# Mutating a nanobody against a Tissierellia CoA-binding protein

The target was the CoA-binding protein from Tissierellia bacterium.

Target sequence: MKELIEKALEKKKWAVVGASGNAERFGYKILKHLDRLGYEVYPVNPNYDQISTHKCYPTVGDIPGGVDVVNVVVNPKLSKAMLEEGDFSELSALWFQPGSFNDETIELAKQKNPNVIHGHCVLVEAPPNY

Starting nanobody, numbered sequentially along the chain: QVQLVESGGGLVQAGGSLRLSCAASGFTLSEEILYWYRQAPGKEREWVAAILDLGATIRYADSVKGRFTISRDNAKNTVYLQMNSLKPEDTAVYYCNVDKFSENVPTENYWGQGTQVTVSA

Predicted structure:
């Protein structure tokens, strides 16, 4: 898991599924954290057209040119729905935040891509360099 | 006005213990991620530990794992770093750091003044 996390953090293009316009929500905090670290970030949430300075997309598939890493910040039911509707085979990683997965979610995710990260928070795994 | 204040540093013999505190005013720590960093003379600043929510997500640098424990007291709006089995290589100024996320403004990055920890052989 550690090596996969390190490899994912080297990639430039990220989607945040469950990004939010509410600064109290982790979907917002994760989006801004990754943006601040210099990643090219794409928020994904069908309820928003824009979050902060970023255009928001209804699905991962709607992101022009695709992404390297998908960070998932929705409940397990919505995580499963996302996995059933999309193609994730070319990602470098699928990264499920704490609270976004159960055993069924991870089993399905591994069928879509072998590079699955779960039980780790990107805010903690990628502390800013100062 | 947002402020972070570290305290609890000092001089201690190798094998000893210290507890650092990072007290926040002007915002609520429990809603934010807090990092501890340290910087020894002539060295680059390095990350030491992170805490997000009470007990939910905590991570330590490999050099301190098993010796340091990070915890949070939400009633006092304070984060602690319990440092046990201290070694001379732990000698540094220790800083707490918080990123505060707000809508429609740049992310604000707050630091305390630092607290000196000196571990004698």
């Amino acid at each position: 898991m550690k090596e996969l996390i390190e490899k994912a953090l080297e990639k430039k293009k990220w989607a945040v599924v469950g990004a939010s316009g509410n600064a109290e929500r982790f979907g917002y905090k994760i989006l801004k954290h990754l943006d601040r670290l210099g990643y090219e970030v794409y928020p994904v949430n069908p309820n928003y057209d824009q979050i902060s300075t970023h255009k928001c997309y209804p699905t991962v598939g709607d992101i022009p040119g695709g992404v390297d890493v998908v960070n998932v910040v929705v409940n397990p039911k919505l995580s499963k729905a996302m996995l059933e509707e999309g193609d994730f085979s070319e990602l470098s990683a699928l990264w499920f935040q704490p609270g976004s997965f159960n055993d069924e979610t991870i089993e399905l995710a591994k069928q879509k891509n072998p590079n699955v990260i779960h039980g780790h928070c990107v805010l903690v795994e990628a502390p800013p360099n100062y | 006005q947002v402020q972070l204040v570290e305290s609890g540093g000092g001089l201690v013999q190798a094998g000893g213990s210290l507890r650092l505190s990072c007290a926040a005013s002007g915002f609520t720590l429990s809603e934010e991620i807090l990092y501890w960093y340290r910087q020894a003379p002539g060295k680059e600043r390095e990350w030491v530990a992170a805490i997000l929510d009470l007990g939910a997500t905590i991570r330590y640098a490999d050099s301190v794992k098993g010796r340091f424990t990070i915890s949070r007291d939400n009633a006092k709006n304070t984060v602690y770093l319990q440092m046990n089995s201290l070694k001379p290589e732990d000698t540094a100024v220790y800083y707490c750091n918080v990123d505060k996320f707000s809508e429609n403004v740049p992310t604000e990055n707050y630091w305390g003044q630092g607290t000196q920890v000196t571990v004698s052989a």

All structures and outcomes described here came from computation, and none was measured.

## N97S/E103R

Computed binding went down with N97S/E103R, so the starting nanobody remained the working design. In CDR3, E103 had rested against target A23 and hydrogen-bonded to its backbone, whereas arginine only grazed target G21, A23 and Y28. Position 97 hardly reached target Y130 before or after. The lost hydrogen bond was a plausible cause, although neither mutation was tested alone.

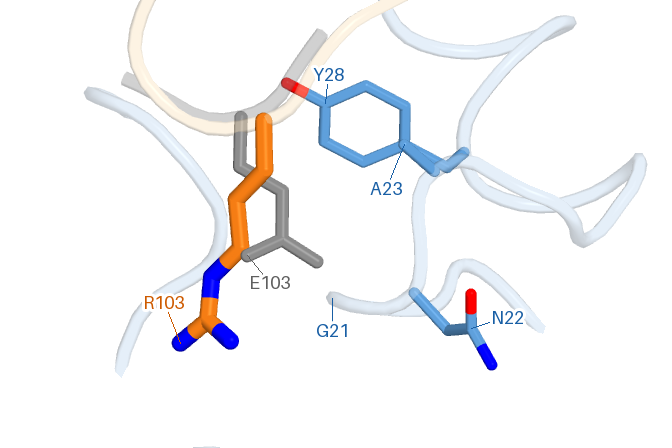
E103R beside target G21, N22, A23 and Y28, with the old side chain gray, the new one orange and target residues blue. Each close-up shows one of several predicted models, with close polar atoms joined by dashes; the description keeps to bonds found in a majority of the models.

## L29I/P106A

L29I/P106A was a much poorer predicted binder. Neither position, in CDR1 and CDR3 respectively, had a lasting target contact before or after. Elsewhere, binder L54 met target F26, and binder E31 came near the like-charged target E24. These contacts did not readily explain so large a drop; a change in loop shape may have contributed.

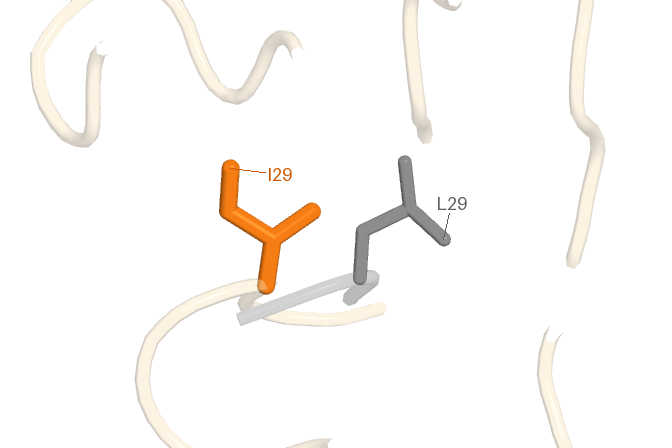
L29I, with no target residue close enough to be drawn.

## Y35L/F101M

With Y35L/F101M, computed binding fell sharply. Y35 in CDR1 had hydrogen-bonded to the backbone of target L123 and lain against P127 and P128. F101 in CDR3 had nestled among the target's helical residues Y28, K29, K32 and H33. The mutant could not be placed reliably, perhaps because flat rings fitted these surfaces better than aliphatic chains did.

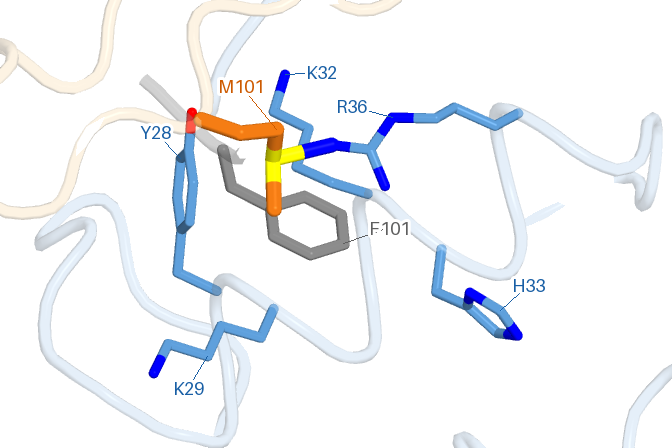
F101M with target Y28, K29, K32, H33 and R36.

## S102Y/E103D

S102Y/E103D made a poorer predicted binder. S102 had used its backbone to hydrogen-bond to target Y28, which the new tyrosine merely brushed. D103 bonded to target Y28 instead of the A23 backbone that E103 had held. The new bond apparently did not make up for the way CDR3 had been anchored before.

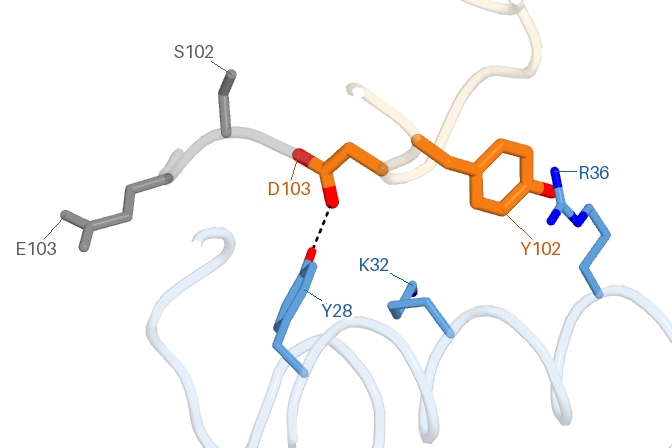
S102Y and E103D with target Y28, K32 and R36, the old binder overlaid on the new pose.

## Y35F/N109W

Computed binding dropped steeply for Y35F/N109W, and no dependable pose emerged. Phenylalanine kept the ring of Y35 but lacked the hydroxyl needed to bond to the backbone of target L123. In CDR3, bulky tryptophan replaced a small amide that had touched and hydrogen-bonded to target Y130. Either mutation could have been responsible.

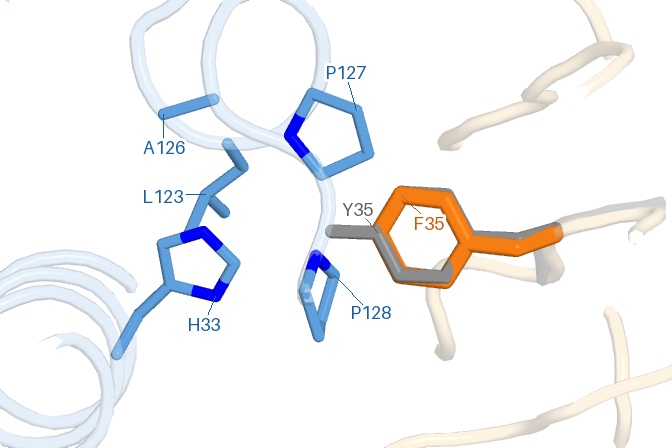
Y35F with target H33, L123, A126, P127 and P128.

## E32D/F101H

The E32D/F101H mutant was a poorer predicted binder than the working design. In CDR1, D32 preserved the salt bridge to target K29. H101 stayed against target Y28, K29 and K32 but lost H33, suggesting that a smaller, more polar ring filled the site less well. Binder E103 also lost its bond to target A23, while binder L54 picked up target F26.

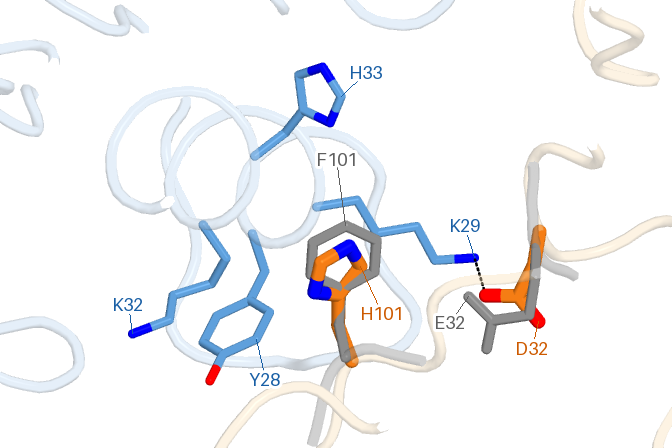
E32D and F101H with target Y28, K29, K32 and H33.

## E31D/Y35Q

E31D/Y35Q sent computed binding far down, leaving no trustworthy model of the complex. E31 had bonded to target K29 through its backbone, which aspartate could in principle also do. Suspicion therefore fell more on Y35Q, since glutamine offered no ring to lay against target P127 and P128.

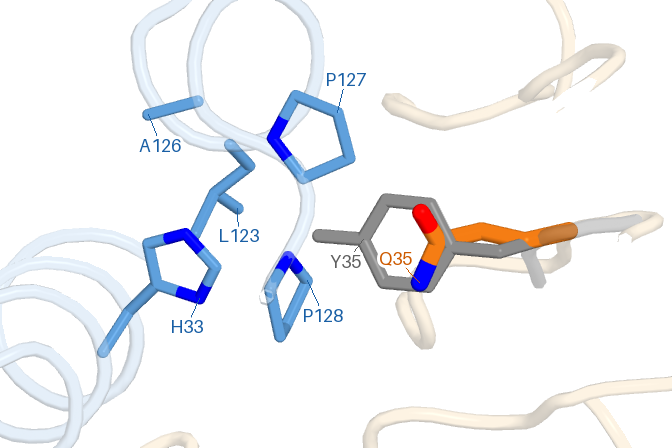
Y35Q overlaid on the earlier design's pose, with target H33, L123, P127 and P128.

## F101H/N109Q

Computed binding went down for F101H/N109Q. Histidine again kept target Y28, K29 and K32 and gave up H33, and binder L54 again reached target F26. The longer Q109 still touched target Y130, but its hydrogen bond moved to target R36. Both F101H mutants pointed toward a preference for phenylalanine, though each carried a second mutation.

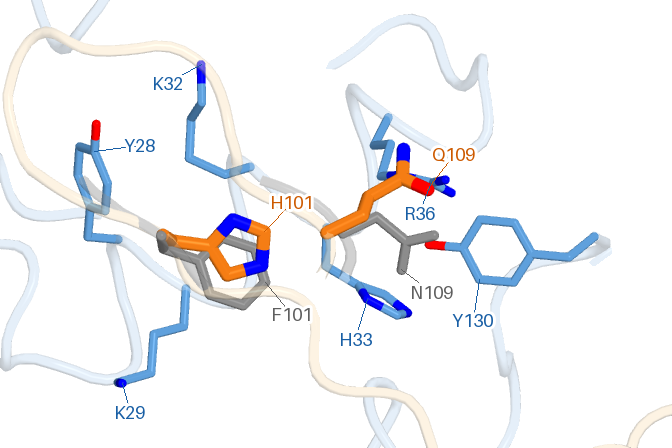
F101H and N109Q with target Y28, K29, K32, H33, R36 and Y130.

## E32Q/Y35M

E32Q/Y35M gave a far poorer predicted binder. Neutral Q32 lost the salt bridge and scarcely met target K29. M35 still covered target P127 and P128 but made no bond to the L123 backbone. Binder I33 and F101 lost target V124 and Y28 respectively, while L54 gained target F26. Covering the prolines seemed insufficient with those polar links gone.

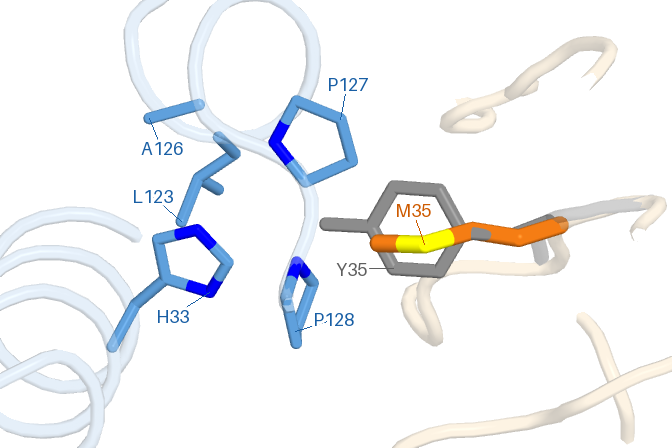
Y35M with target H33, L123, A126, P127 and P128.

## Y35L/T107R

A large fall in computed binding followed Y35L/T107R, and the pose was uncertain. Leucine again removed the ring and hydroxyl of Y35. T107 in CDR3 had only skimmed target K32, and arginine there would bring positive charge toward target K32 and R36. Repulsion was possible, but could not be separated from the loss of tyrosine.

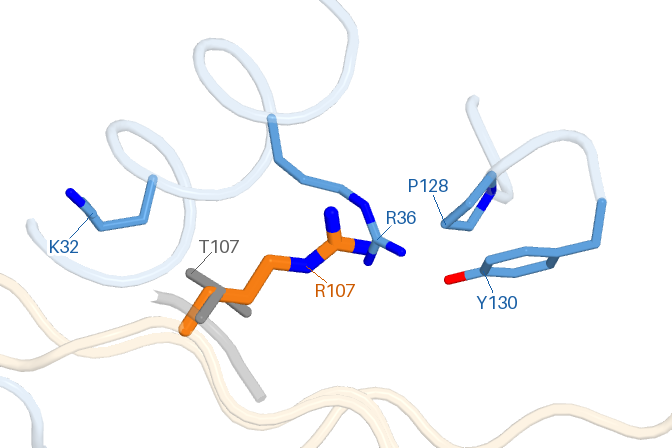
T107R overlaid on the earlier design's pose, with target K32, R36, P128 and Y130.

## E32Y/T57S

E32Y/T57S was a much poorer predicted binder, with no reliable placement on the target. Tyrosine put a large neutral ring where E32 had paired with target K29. In CDR2, T57 had leaned on target V124, and serine removed only a methyl group, making the lost charge pair the likelier cause.

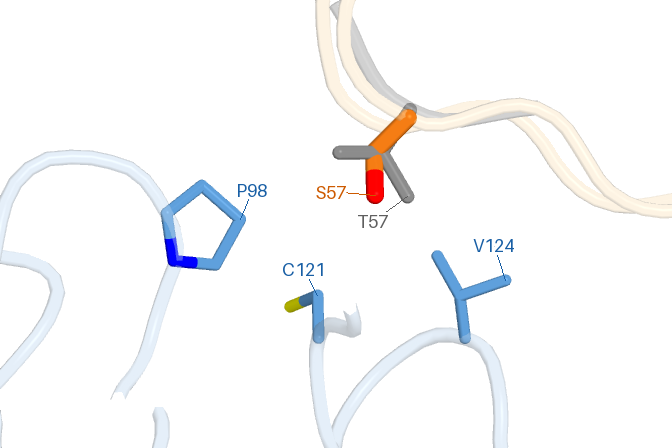
T57S overlaid on the earlier design's pose, with target P98, C121 and V124.

## E32Y/N109P

Computed binding fell a long way with E32Y/N109P, and the model settled on no clear pose. The acid facing target K29 was again missing. Proline removed the amide of N109, which had bonded to target Y130, and may also have strained the CDR3 backbone.

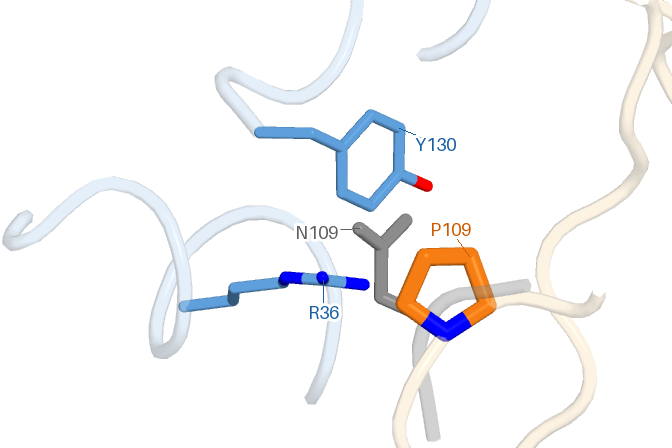
N109P with target R36 and Y130.

## E31D/R59Y

The E31D/R59Y mutant was a far poorer predicted binder and could not be positioned with confidence. R59 in CDR2 had run along target V124 and E125, bonding to the V124 backbone and forming a salt bridge with E125. Tyrosine could not supply that charge. This probably mattered more than shortening E31, whose bond to target K29 used its backbone, although E31D was not tested alone.

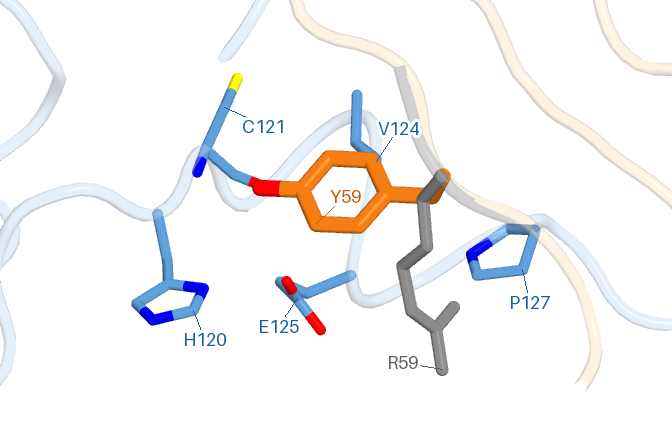
R59Y overlaid on the earlier design's pose, with target H120, C121, V124, E125 and P127.

## Y35V/N109S

Y35V/N109S lowered computed binding greatly, and the nanobody adopted a different pose. V35 had no stable target contact, while S109 lay loosely near target E24, F26 and K29 instead of Y130. The two small side chains were presumably unable to hold the target's C-terminal loop.

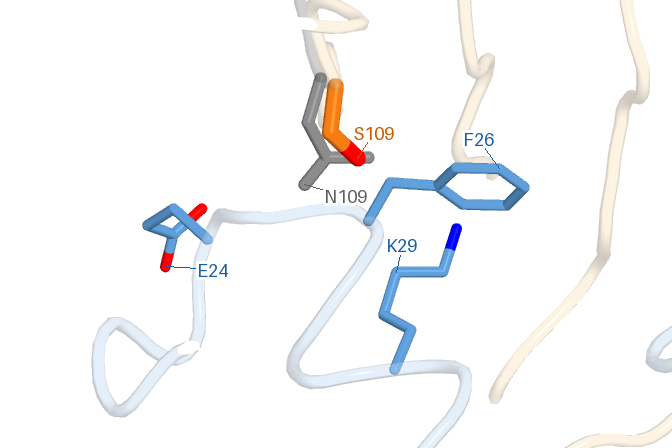
N109S with target E24, F26 and K29, the old binder overlaid on the new pose.

## E31G/T57S

Computed binding went up with E31G/T57S, which became the working design. G31 retained the backbone hydrogen bond to target K29, and S57 remained against target V124. Binder E103 gained contact with target G21 and N22. Binder L54 reached target F26, though poorer mutants had shown that too. Glycine may have let the loops settle, or removed an unhelpful charge near target E24, but the two mutations' shares were unresolved.

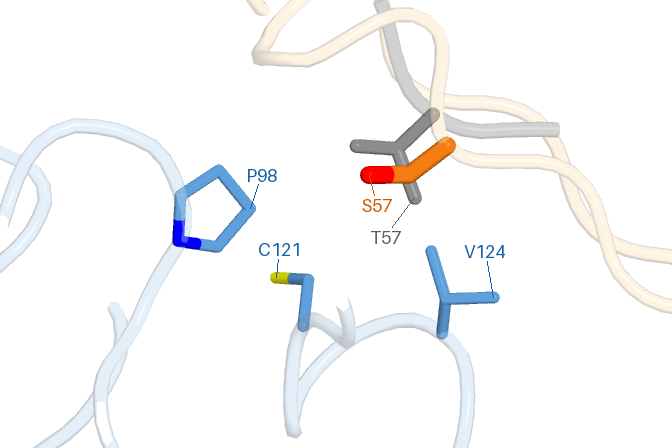
T57S with target P98, C121 and V124.

## I33V/S102Y

Adding I33V/S102Y to the new working design left computed binding about level, and it was not kept. In CDR1, the shorter V33 held target L123 but lost V124. Y102 maintained the backbone bond to target Y28. Binder D99 gained packing against target R36, while E103 drew away from target G21 and N22, so gains and losses may have cancelled.

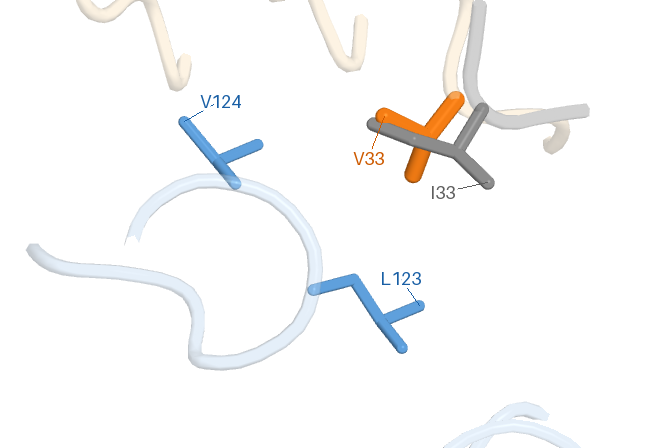
I33V with target L123 and V124.

## I33V/N109D

I33V/N109D produced a much poorer predicted binder. V33 again held only target L123, and D109 abandoned target Y130 for a salt bridge with R36. Along CDR3, F101 lost target K29, S102 its bond to target Y28, and E103 its contact with target G21. Because I33V had been tolerated alongside S102Y, N109D was the likelier cause, perhaps by pulling the loop out of place.

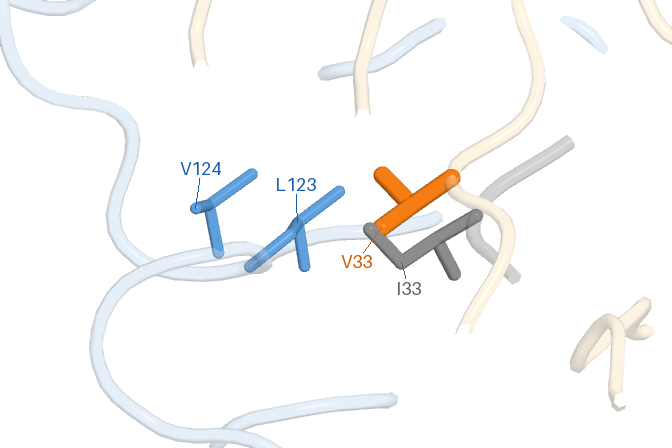
I33V beside target L123 and V124.

## E103D/T107I

E103D/T107I was a better predicted binder and became the working design. D103 kept the bond to the target A23 backbone, though it gave up packing against G21, N22 and A23. Where threonine had hardly reached target K32, I107 lay against both K32 and R36, whose long carbon stems can suit a hydrophobic neighbour. Binder N104 added a backbone bond to target Y28. E103D had earlier appeared in a poorer mutant, which hinted at T107I as the source of the gain without isolating it.

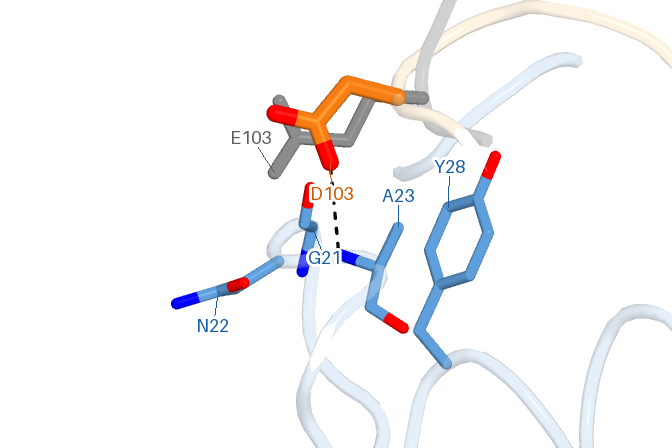
E103D with target G21, N22, A23 and Y28.

## E31G/T57S/E103D/T107I

The best design overall carried E31G/T57S/E103D/T107I. It was a far better predicted binder than the starting nanobody, and its interface was modelled with confidence.

Final sequence: QVQLVESGGGLVQAGGSLRLSCAASGFTLSGEILYWYRQAPGKEREWVAAILDLGASIRYADSVKGRFTISRDNAKNTVYLQMNSLKPEDTAVYYCNVDKFSDNVPIENYWGQGTQVTVSA

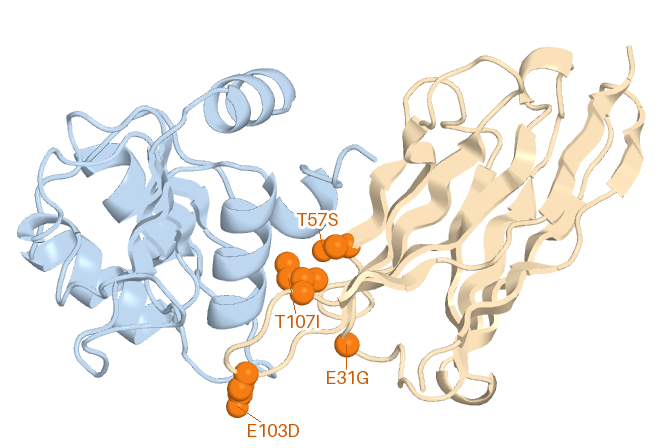
The whole final complex, with the target pale blue, the binder pale orange and side chains that differ from the start as orange spheres.

## What the predictions favored

On the target's C-terminal stretch, the predictions favored binder Y35, with a ring for P127 and P128 and a hydroxyl for the L123 backbone. They also favored a positive R59 opposite target E125 and a small neutral amide, N109, at target Y130. Framework Y37, W47 and W111 added aromatic contacts along this stretch but were never varied.

On the target helix spanning Y28 to R36, the preferred binder had an acid at 32 for target K29, phenylalanine at 101, and hydrophobic isoleucine at 107 against target K32 and R36. Binder D99 paired with target R36 in both the starting and final designs. Small side chains suited binder positions 31 and 57 when introduced together, and either acid at 103 could reach the target A23 backbone.

Changes to avoid, all judged from paired mutations, were replacing binder Y35, R59, F101 or N109, removing the charge at 32, placing arginine at 103 or 107, and altering L29 and P106 together despite their lack of steady target contact. A new salt bridge did not guarantee better computed binding when existing hydrogen bonds and packing were lost with it.